Fitting a nanobody to the ribosomal silencing factor RsfS

A surface that mixes greasy and charged groups poses a chemical problem: a binder must cover the hydrophobic side chains without stranding polar ones away from water. This site on RsfS, a bacterial ribosomal silencing factor, was such a surface, with aromatic, aliphatic and acidic residues spread over strands and loops. All structures and binding outcomes described here were computed predictions, and none was measured in an experiment.

The target sequence: MAKTDAQRAEHEPAPIPDDVRGVIDAALDRKATRVTLMDLRGAGAFTDFFVICTGTNIRQVQAIADAVEEKLKAQGLRPAHVEGYDRAEWILLDYFDFIVHVFMPDTREFYSLDRLWGTAARTEMAAEVR

The starting nanobody sequence: QVQLQESGGGLVQPGGSLRLSCAASGSISNYKLMGWYRQAPGKQREPVAISLTESTTRYAEPVKGRFTISRDNAQNKVYLQMNSLKPEDTAVYYCWLFDIPDLEESWGQGTQVTVSS

Modelled complex:
């Protein structure tokens, strides 16, 4: 909920860094879907952002990851770690200050296109069904 | 939402070891980030050890070489082996899970670790 009178809605967050914006742009250029940015700044998290996106097949998932890497390389950045590229069911690009996830899993579980800010808000989504 | 329950905290002398355990109420296989955070009195909660994938982990600098995170997917448990403990490791340790598909965090209730002579 907005909480609740979210005391969090008071200050405007710092702008999204150019390199993180570059990731989003590269993913969209390769037609990634469900591109989601999670802003974790201020939450005491181990990283500042997650960028999560989806491709529909192995080649597209790999193409998205390639485009992200090439975009950031042009900005002088290389990932500290890349995992999962060959199978491309879940490619992780670890840039230390942000993590990029590119998936090819069950689309129902990734159908959330609107998360663009950090997790300091609540998690009132107690999805519970049997 | 997955529920997490920590155990294994306690009082230990400097240089000692403890192994924390975290039991999850559901599967921790596939697409879940897991880890441990800690919060010392008067400080913000901070990451300690994060399992990004089964083979990729990240450790906070003060604990590198001393702490090891591991998973047991069959039992839905995550462990933190803490060796060479120091007084500055004194904190409440929280198990953390992030379900990437659902974009949801889960936290345990915390277990106290006290390193003191």
């Amino acid at each position: 909920m907005a909480k609740t009178d979210a005391q969090r809605a008071e200050h405007e967050p710092a702008p999204i860094p150019d390199d993180v914006r570059g990731v989003i742009d590269a993913a969209l250029d390769r037609k990634a879907t469900r591109v989601t940015l999670m802003d974790l700044r201020g939450a005491g998290a181990f990283t500042d952002f997650f960028v999560i996106c989806t491709g529909t097949n192995i080649r597209q998932v790999q193409a998205i990851a390639d485009a992200v890497e090439e975009k950031l390389k042009a900005q002088g950045l290389r990932p500290a770690h890349v995992e999962g590229y060959d199978r491309a069911e879940w490619i992780l690009l670890d840039y230390f200050d942000f993590i990029v996830h590119v998936f090819m899993p069950d689309t129902r579980e990734f159908y959330s296109l609107d998360r663009l800010w950090g997790t300091a808000a609540r998690t009132e989504m107690a999805a519970e069904v049997r | 939402q997955v529920q997490l329950q920590e155990s294994g905290g306690g009082l230990v002398q400097p240089g000692g070891s403890l192994r924390l355990s975290c039991a999850a109420s559901g599967s921790i296989s596939n697409y879940k980030l897991m880890g441990w955070y800690r919060q010392a009195p008067g400080k913000q909660r901070e990451p300690v050890a994060i399992s990004l994938t089964e083979s990729t982990t990240r450790y906070a600098e003060p604990v590198k070489g001393r702490f090891t995170i591991s998973r047991d997917n069959a039992q839905n448990k995550v462990y933190l082996q803490m060796n060479s403990l120091k007084p500055e490791d004194t904190a409440v340790y929280y198990c953390w899970l992030f379900d990437i598909p659902d974009l949801e965090e889960s936290w345990g209730q915390g277990t106290q670790v006290t390193v003191s002579s």

Numbering is sequential along each chain and follows no antibody scheme. All three of the nanobody's binding loops met the target at the start. CDR1 lay against target Trp90 and nearby aromatic residues, CDR2 reached the more polar patch of target His81, Glu83 and Asp94, and CDR3 covered hydrophobic strand residues. Framework residues helped the loops surround target Phe46. Each trial was made on the best design so far.

The first trial changed binder arginine 58 to methionine, in CDR2. The predicted verdict was a greatly impaired binder. The arginine had formed a salt bridge with target Asp94, hydrogen bonded to the backbone of target Phe46 and Phe96, and packed against both residues. The variant had no reliable pose. Methionine is long but offers neither a charge nor a side-chain hydrogen bond donor, which probably explained the loss.

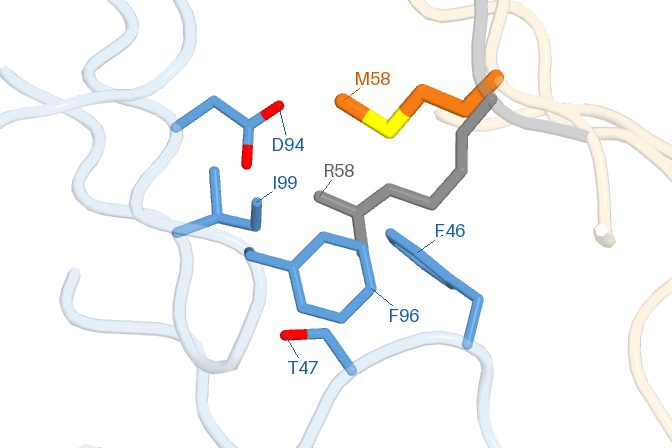
Arginine 58 to methionine, laid onto the earlier pose, with the old side chain gray, the new one orange, and target residues including Phe46, Asp94 and Phe96 blue. Dashes in these pictures mark polar contacts in a single prediction; the discussion ignores those that don't recur across predictions.

The second trial changed binder tyrosine 31 to phenylalanine in CDR1 and proline 101 to alanine in CDR3. Relative to the starting design, the pair was predicted to favor complex formation, and both were carried forward. Phe31 packed against target Trp90 and Phe103 as the tyrosine had, so the hydroxyl seemed dispensable. Pro101 had grazed target Glu109, while Ala101 made no lasting contact. A greasier ring or a freer loop might have helped, but neither mutation was tested alone.

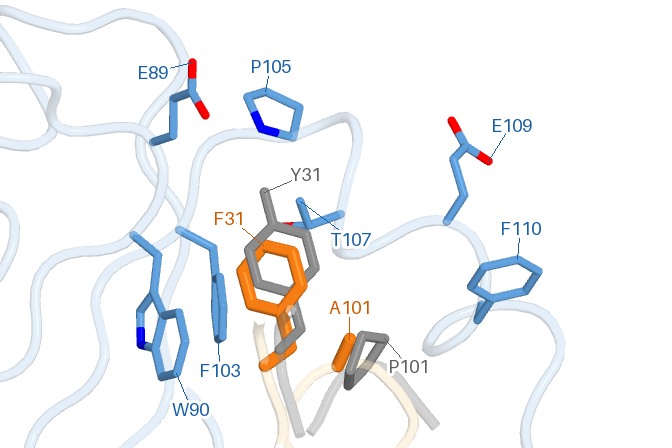
Tyrosine 31 to phenylalanine and proline 101 to alanine, with target Trp90, Phe103 and Glu109.

Judged against this new best design, binder phenylalanine 98 to tryptophan conferred greatly diminished predicted binding in the third trial. This CDR3 phenylalanine had rested on target Met38 and Phe50, and the variant could not be placed with confidence. Both side chains are aromatic, so the likely difficulty was fitting the larger indole against these strands.

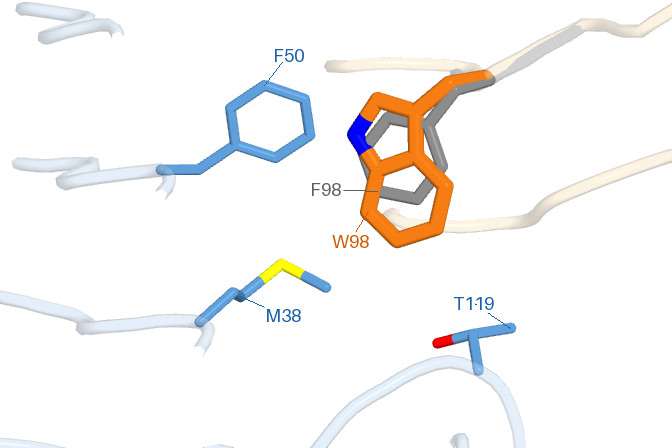
Phenylalanine 98 to tryptophan, laid onto the earlier pose beside target Met38 and Phe50.

When the fourth trial changed binder leucine 103 to lysine and glutamate 105 to aspartate, both in CDR3, predicted binding weakened sharply. Leu103 had lightly brushed target Met38, Ile52, Tyr111 and Leu116, while Glu105 had no regular partner. No dependable complex emerged. A charge among those hydrophobic residues could have been costly, although the shortened acid may also have contributed.

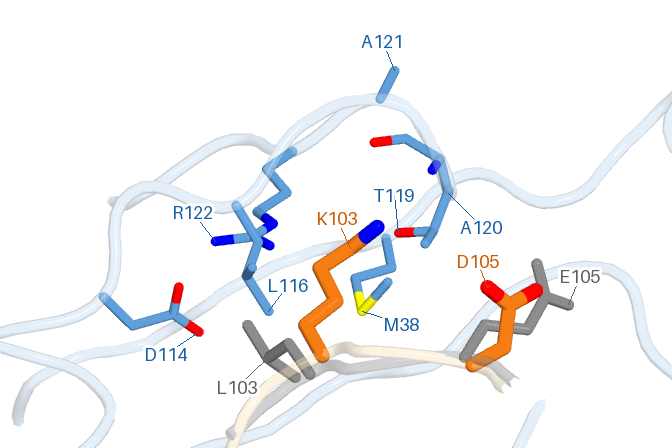
Leucine 103 to lysine and glutamate 105 to aspartate, laid onto the earlier pose near target Met38, Leu116 and Arg122.

The fifth trial changed binder serine 55 to tyrosine, in CDR2. The computed verdict was a roughly equivalent binder, and the serine stayed. Either side chain only skimmed target Glu83, suggesting that the position had room for a ring but little for it to grip.

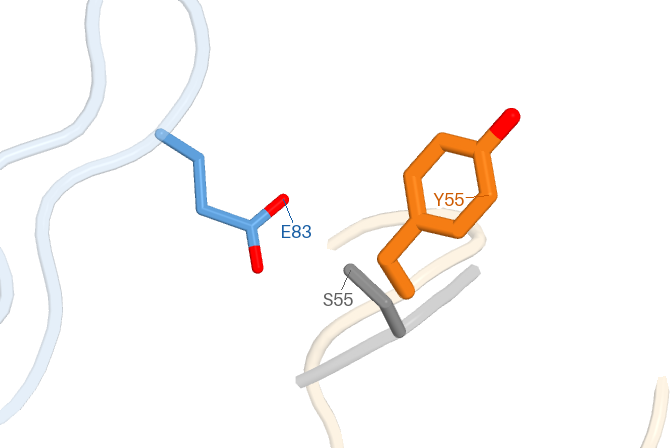
Serine 55 to tyrosine, with target Glu83.

In the sixth trial, binder glutamate 105 to lysine was predicted to strongly disfavor complex formation. This CDR3 glutamate had made no persistent target contact, yet the variant lacked a trustworthy pose. The contacts did not explain the result, though reversing a charge can alter loop shape or longer-range electrostatics.

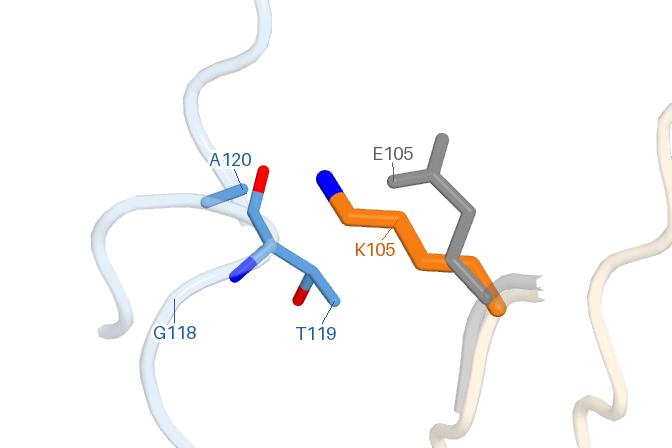
Glutamate 105 to lysine, laid onto the earlier pose near target Gly118, Thr119 and Ala120.

The seventh trial, binder arginine 58 to glutamate, conferred much poorer modelled binding than the best design so far. The arginine had paired with target Asp94 and bonded to the target backbone, and without it the binder's placement was uncertain. Glutamate cannot donate those hydrogen bonds and would presumably have repelled the aspartate.

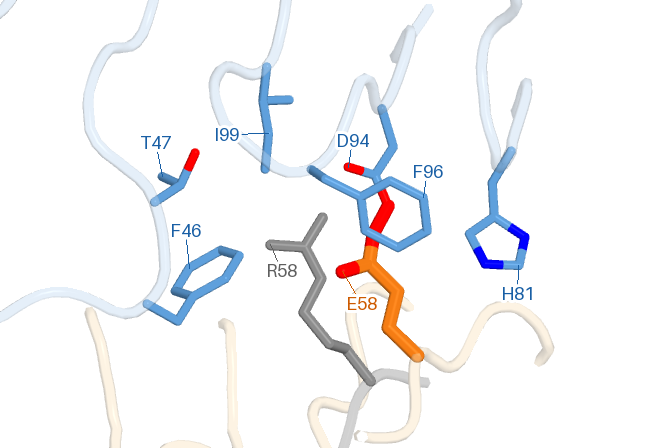
Arginine 58 to glutamate, with target Phe46, Asp94 and Phe96.

When the eighth trial changed binder isoleucine 100 to valine, in CDR3, predicted binding improved, and the mutation was kept. Valine, one carbon smaller, gave up target Ile52 but still packed against target Trp90, His101 and Phe103. Binder Leu103 gained a backbone hydrogen bond to target Arg122, while binder Asp102 came close to the like-charged target Glu109. The trimmed side chain may have let the loop settle well enough to outweigh that repulsion.

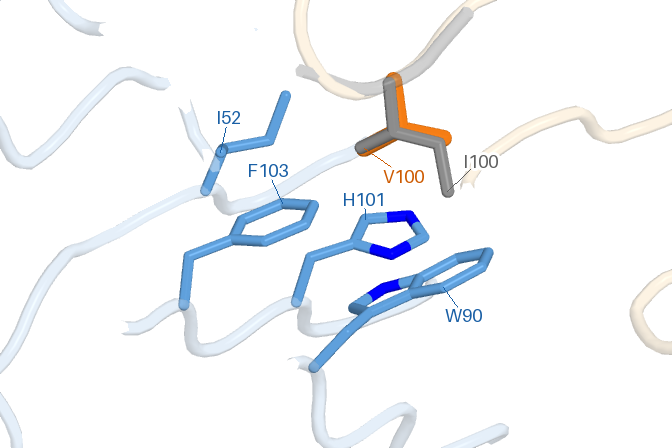
Isoleucine 100 to valine, with target Ile52, Trp90, His101 and Phe103.

The ninth trial changed binder leucine 103 to phenylalanine, and the prediction was an impaired binder. The ring retained leucine's packing against target Ile52 and also lay against target Thr36 and Arg122, but the backbone hydrogen bond to Arg122 disappeared. So did the close approach of binder Asp102 to target Glu109. The bulkier residue perhaps displaced the loop at a cost that wider packing did not repay.

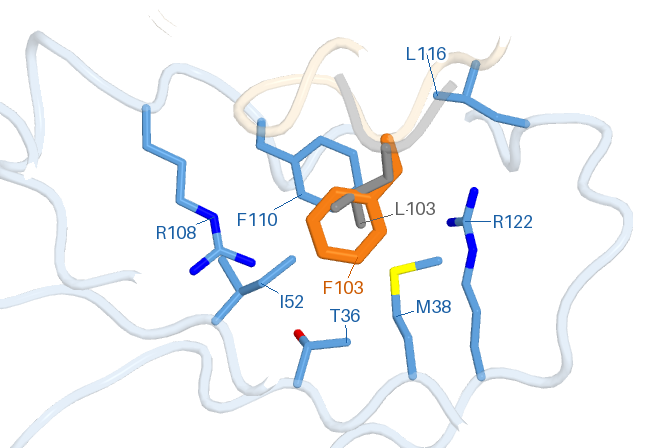
Leucine 103 to phenylalanine, with target Thr36, Ile52 and Arg122.

Relative to the best design so far, binder arginine 58 to asparagine was computed to strongly disfavor the complex in the tenth trial. In place of arginine's salt bridge and hydrogen bonds, asparagine made only glancing contact with target His81, Asp94 and Phe96. The pose shifted, and binder Pro47 came away from target Ala45. Polarity without arginine's reach and charge was apparently insufficient.

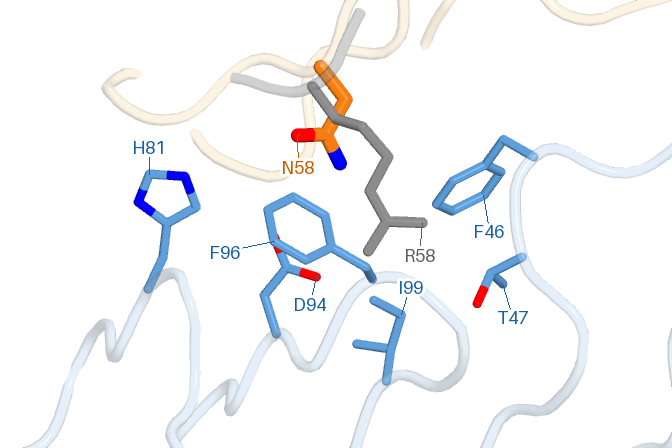
Arginine 58 to asparagine, with target His81, Asp94 and Phe96.

The eleventh trial changed binder threonine 53 to arginine and arginine 58 to phenylalanine, which together conferred far weaker predicted binding. Thr53, also in CDR2, had leaned on target Glu83. The variant found no convincing pose. Losing Arg58's polar bonds was a plausible cause given the earlier trials, so little could be concluded about position 53.

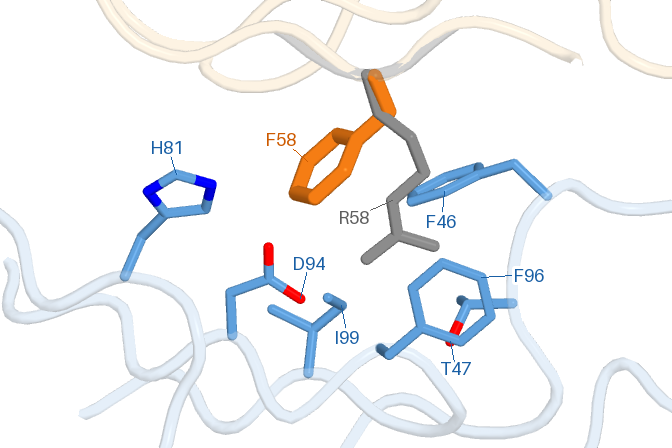
Arginine 58 to phenylalanine, laid onto the earlier pose beside target Phe46, Asp94 and Phe96.

When the twelfth trial changed binder alanine 101 to glutamate, expected binding stayed about the same, and alanine was retained. Alanine had scarcely reached target Phe103 and Glu109, whereas glutamate packed against both and against target Pro105. However, it set its negative charge beside that of Glu109, and binder Leu103 lost its backbone bond to target Arg122. The gains and costs may have cancelled.

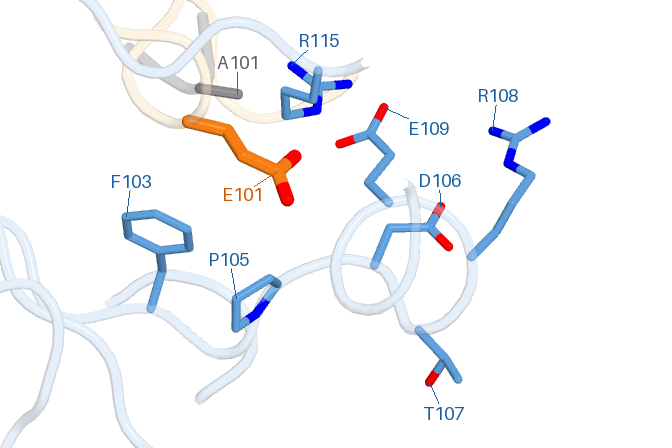
Alanine 101 to glutamate, with target Phe103, Pro105 and Glu109.

The thirteenth trial changed binder leucine 33 to phenylalanine, in CDR1. The modelled verdict was a poorer binder. Leucine had sat against target Phe50 and Trp90, while the ring kept Phe50 and exchanged Trp90 for target Leu92 and His101. The pose moved, giving binder Asp99 a salt bridge to target Arg115 but separating binder Pro47 from target Ala45 and breaking the backbone bond to target Arg122. The ring seemed too bulky to fit without rearranging the interface.

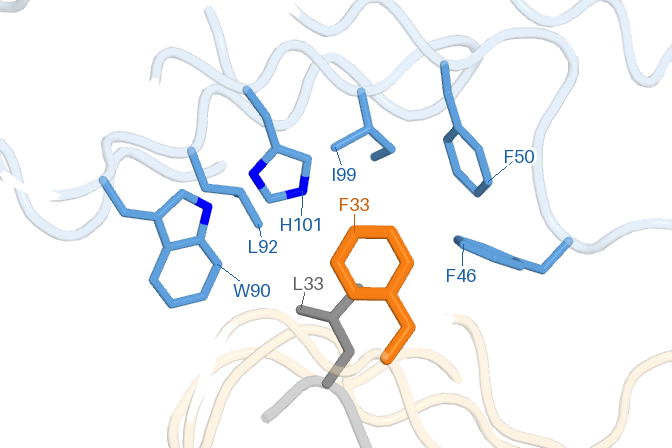
Leucine 33 to phenylalanine, with target Phe50, Trp90, Leu92 and His101.

In the fourteenth trial, binder threonine 56 to tyrosine, in CDR2, was predicted to favor complex formation and was carried forward. Threonine had packed against target His81 and Glu83 and hydrogen bonded to the latter. Tyrosine packed against target His81 and Asp94 and bonded to Asp94, while binder Thr53 took up a hydrogen bond to Glu83. Binder Leu52 also traded target Asp94 for Leu92, a better chemical match, although binder Val100 left target Trp90. A ring tipped with a hydroxyl appeared to suit this patch by offering both packing and a donor for the acid.

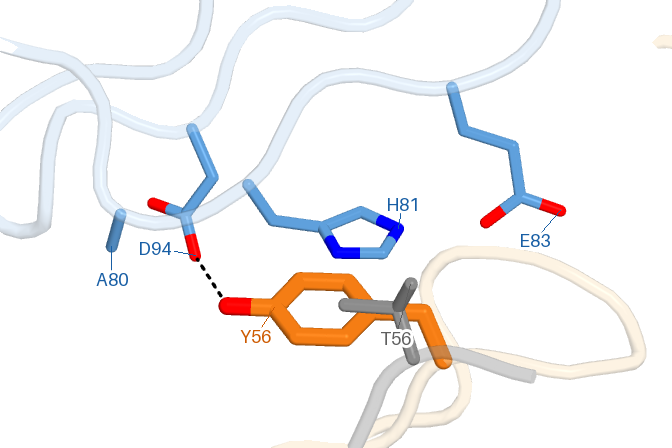
Threonine 56 to tyrosine, with target His81, Glu83 and Asp94.

The fifteenth trial changed binder phenylalanine 31 to leucine and tyrosine 56 to tryptophan. Judged against the best design so far, the pair conferred greatly diminished predicted binding. Phe31 had lain against target Trp90 and Tyr56 had bonded to target Asp94, but the variant had no secure placement. Losing the ring at 31, replacing the phenol at 56 with a larger indole, or both could have been responsible.

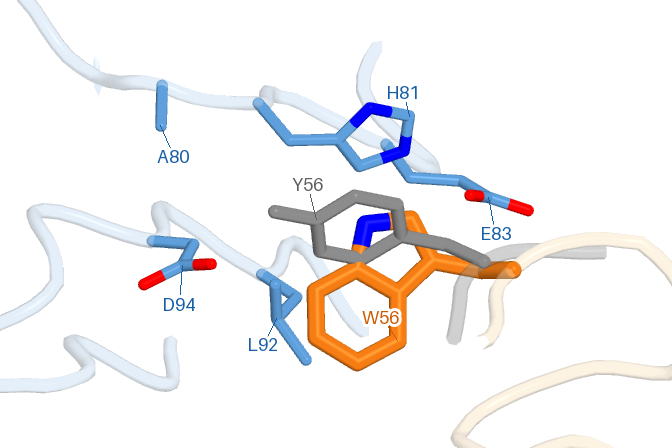
Tyrosine 56 to tryptophan, laid onto the earlier pose beside target His81, Glu83 and Asp94.

When the sixteenth trial changed binder leucine 33 to lysine and isoleucine 50 to arginine, computed binding fell steeply. Leu33 had been nestled against target Phe50, Trp90 and His101, and Ile50, in CDR2, against target Phe46. No reliable pose remained. Burying charges against aromatic residues probably cost too much hydration, though the effects of the mutations could not be separated.

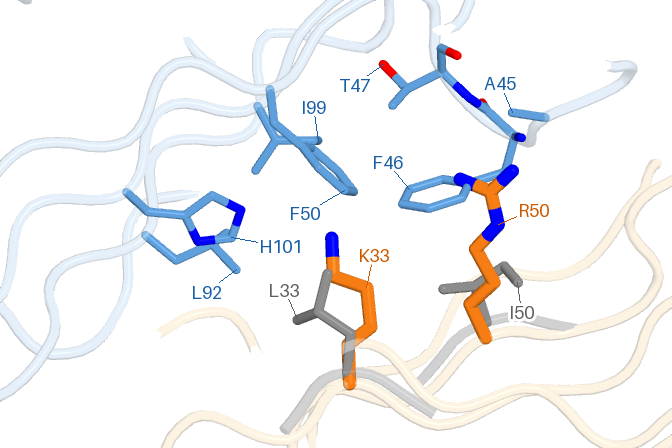
Leucine 33 to lysine and isoleucine 50 to arginine, laid onto the earlier pose beside target Phe46, Phe50 and His101.

The seventeenth trial changed binder threonine 53 to histidine and arginine 58 to serine. The predicted verdict was a severely impaired binder. Thr53 had been hydrogen bonded to target Glu83, and Arg58 had been paired with target Asp94. The variant's pose was unresolved. Short, neutral serine was unlikely to stand in for arginine, but the histidine's share of the loss remained unknown.

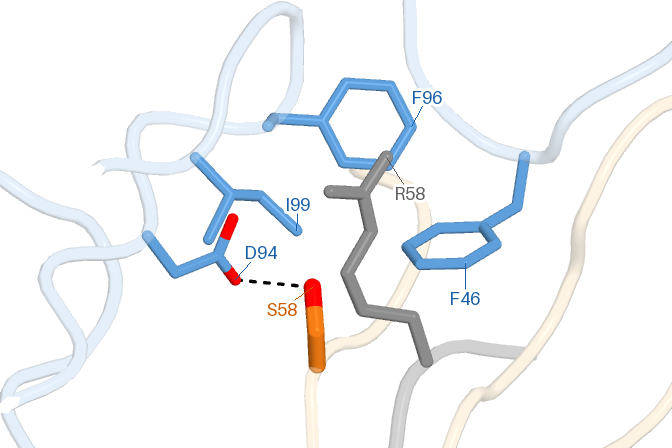
Arginine 58 to serine, with target Phe46, Asp94 and Phe96.

In the eighteenth trial, binder leucine 33 to histidine left predicted complex formation essentially unaffected, and leucine stayed. Histidine preserved the packing against target Phe50, Trp90 and His101, although binder Leu52 lost touch with target Leu92. Being smaller than phenylalanine and usually uncharged, it may have filled much the same space as leucine.

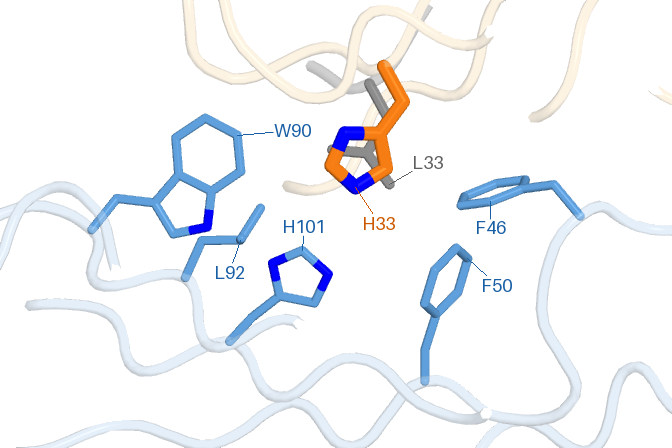
Leucine 33 to histidine, with target Phe50, Trp90 and His101.

The best design overall came from the fourteenth trial and was predicted to bind far better than the start, with a confidently modelled interface. It combined tyrosine 31 to phenylalanine, threonine 56 to tyrosine, isoleucine 100 to valine and proline 101 to alanine.

The final nanobody sequence: QVQLQESGGGLVQPGGSLRLSCAASGSISNFKLMGWYRQAPGKQREPVAISLTESYTRYAEPVKGRFTISRDNAQNKVYLQMNSLKPEDTAVYYCWLFDVADLEESWGQGTQVTVSS

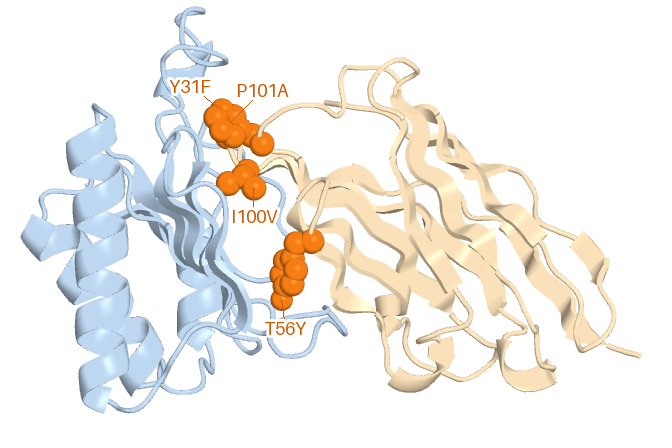
The whole final complex, with the target pale blue, the binder pale orange and the side chains that differ from the start as orange spheres.

On the polar side of this site, the predictions favored arginine at binder position 58, reaching target Asp94 and the neighboring backbone, and every variant without it fared far worse. They also favored tyrosine at 56 against target His81 and Asp94, with binder Thr53 and the more tolerant Ser55 bonding to target Glu83.

On the hydrophobic side, they favored carefully sized binder side chains: phenylalanine at 31 against target Trp90, leucine or histidine at 33 and phenylalanine at 98 around target Phe50, and valine at 100 and leucine at 103 near target Ile52. Binder Tyr37, Pro47, Ile50, Leu52 and Trp96 surrounded target Phe46, although none was varied alone. The predictions argued against larger rings at 33, 98 and 103, against reversing the charge of binder Glu105 and, less certainly because those mutations came in pairs, against placing positive charges on the target's hydrophobic surface.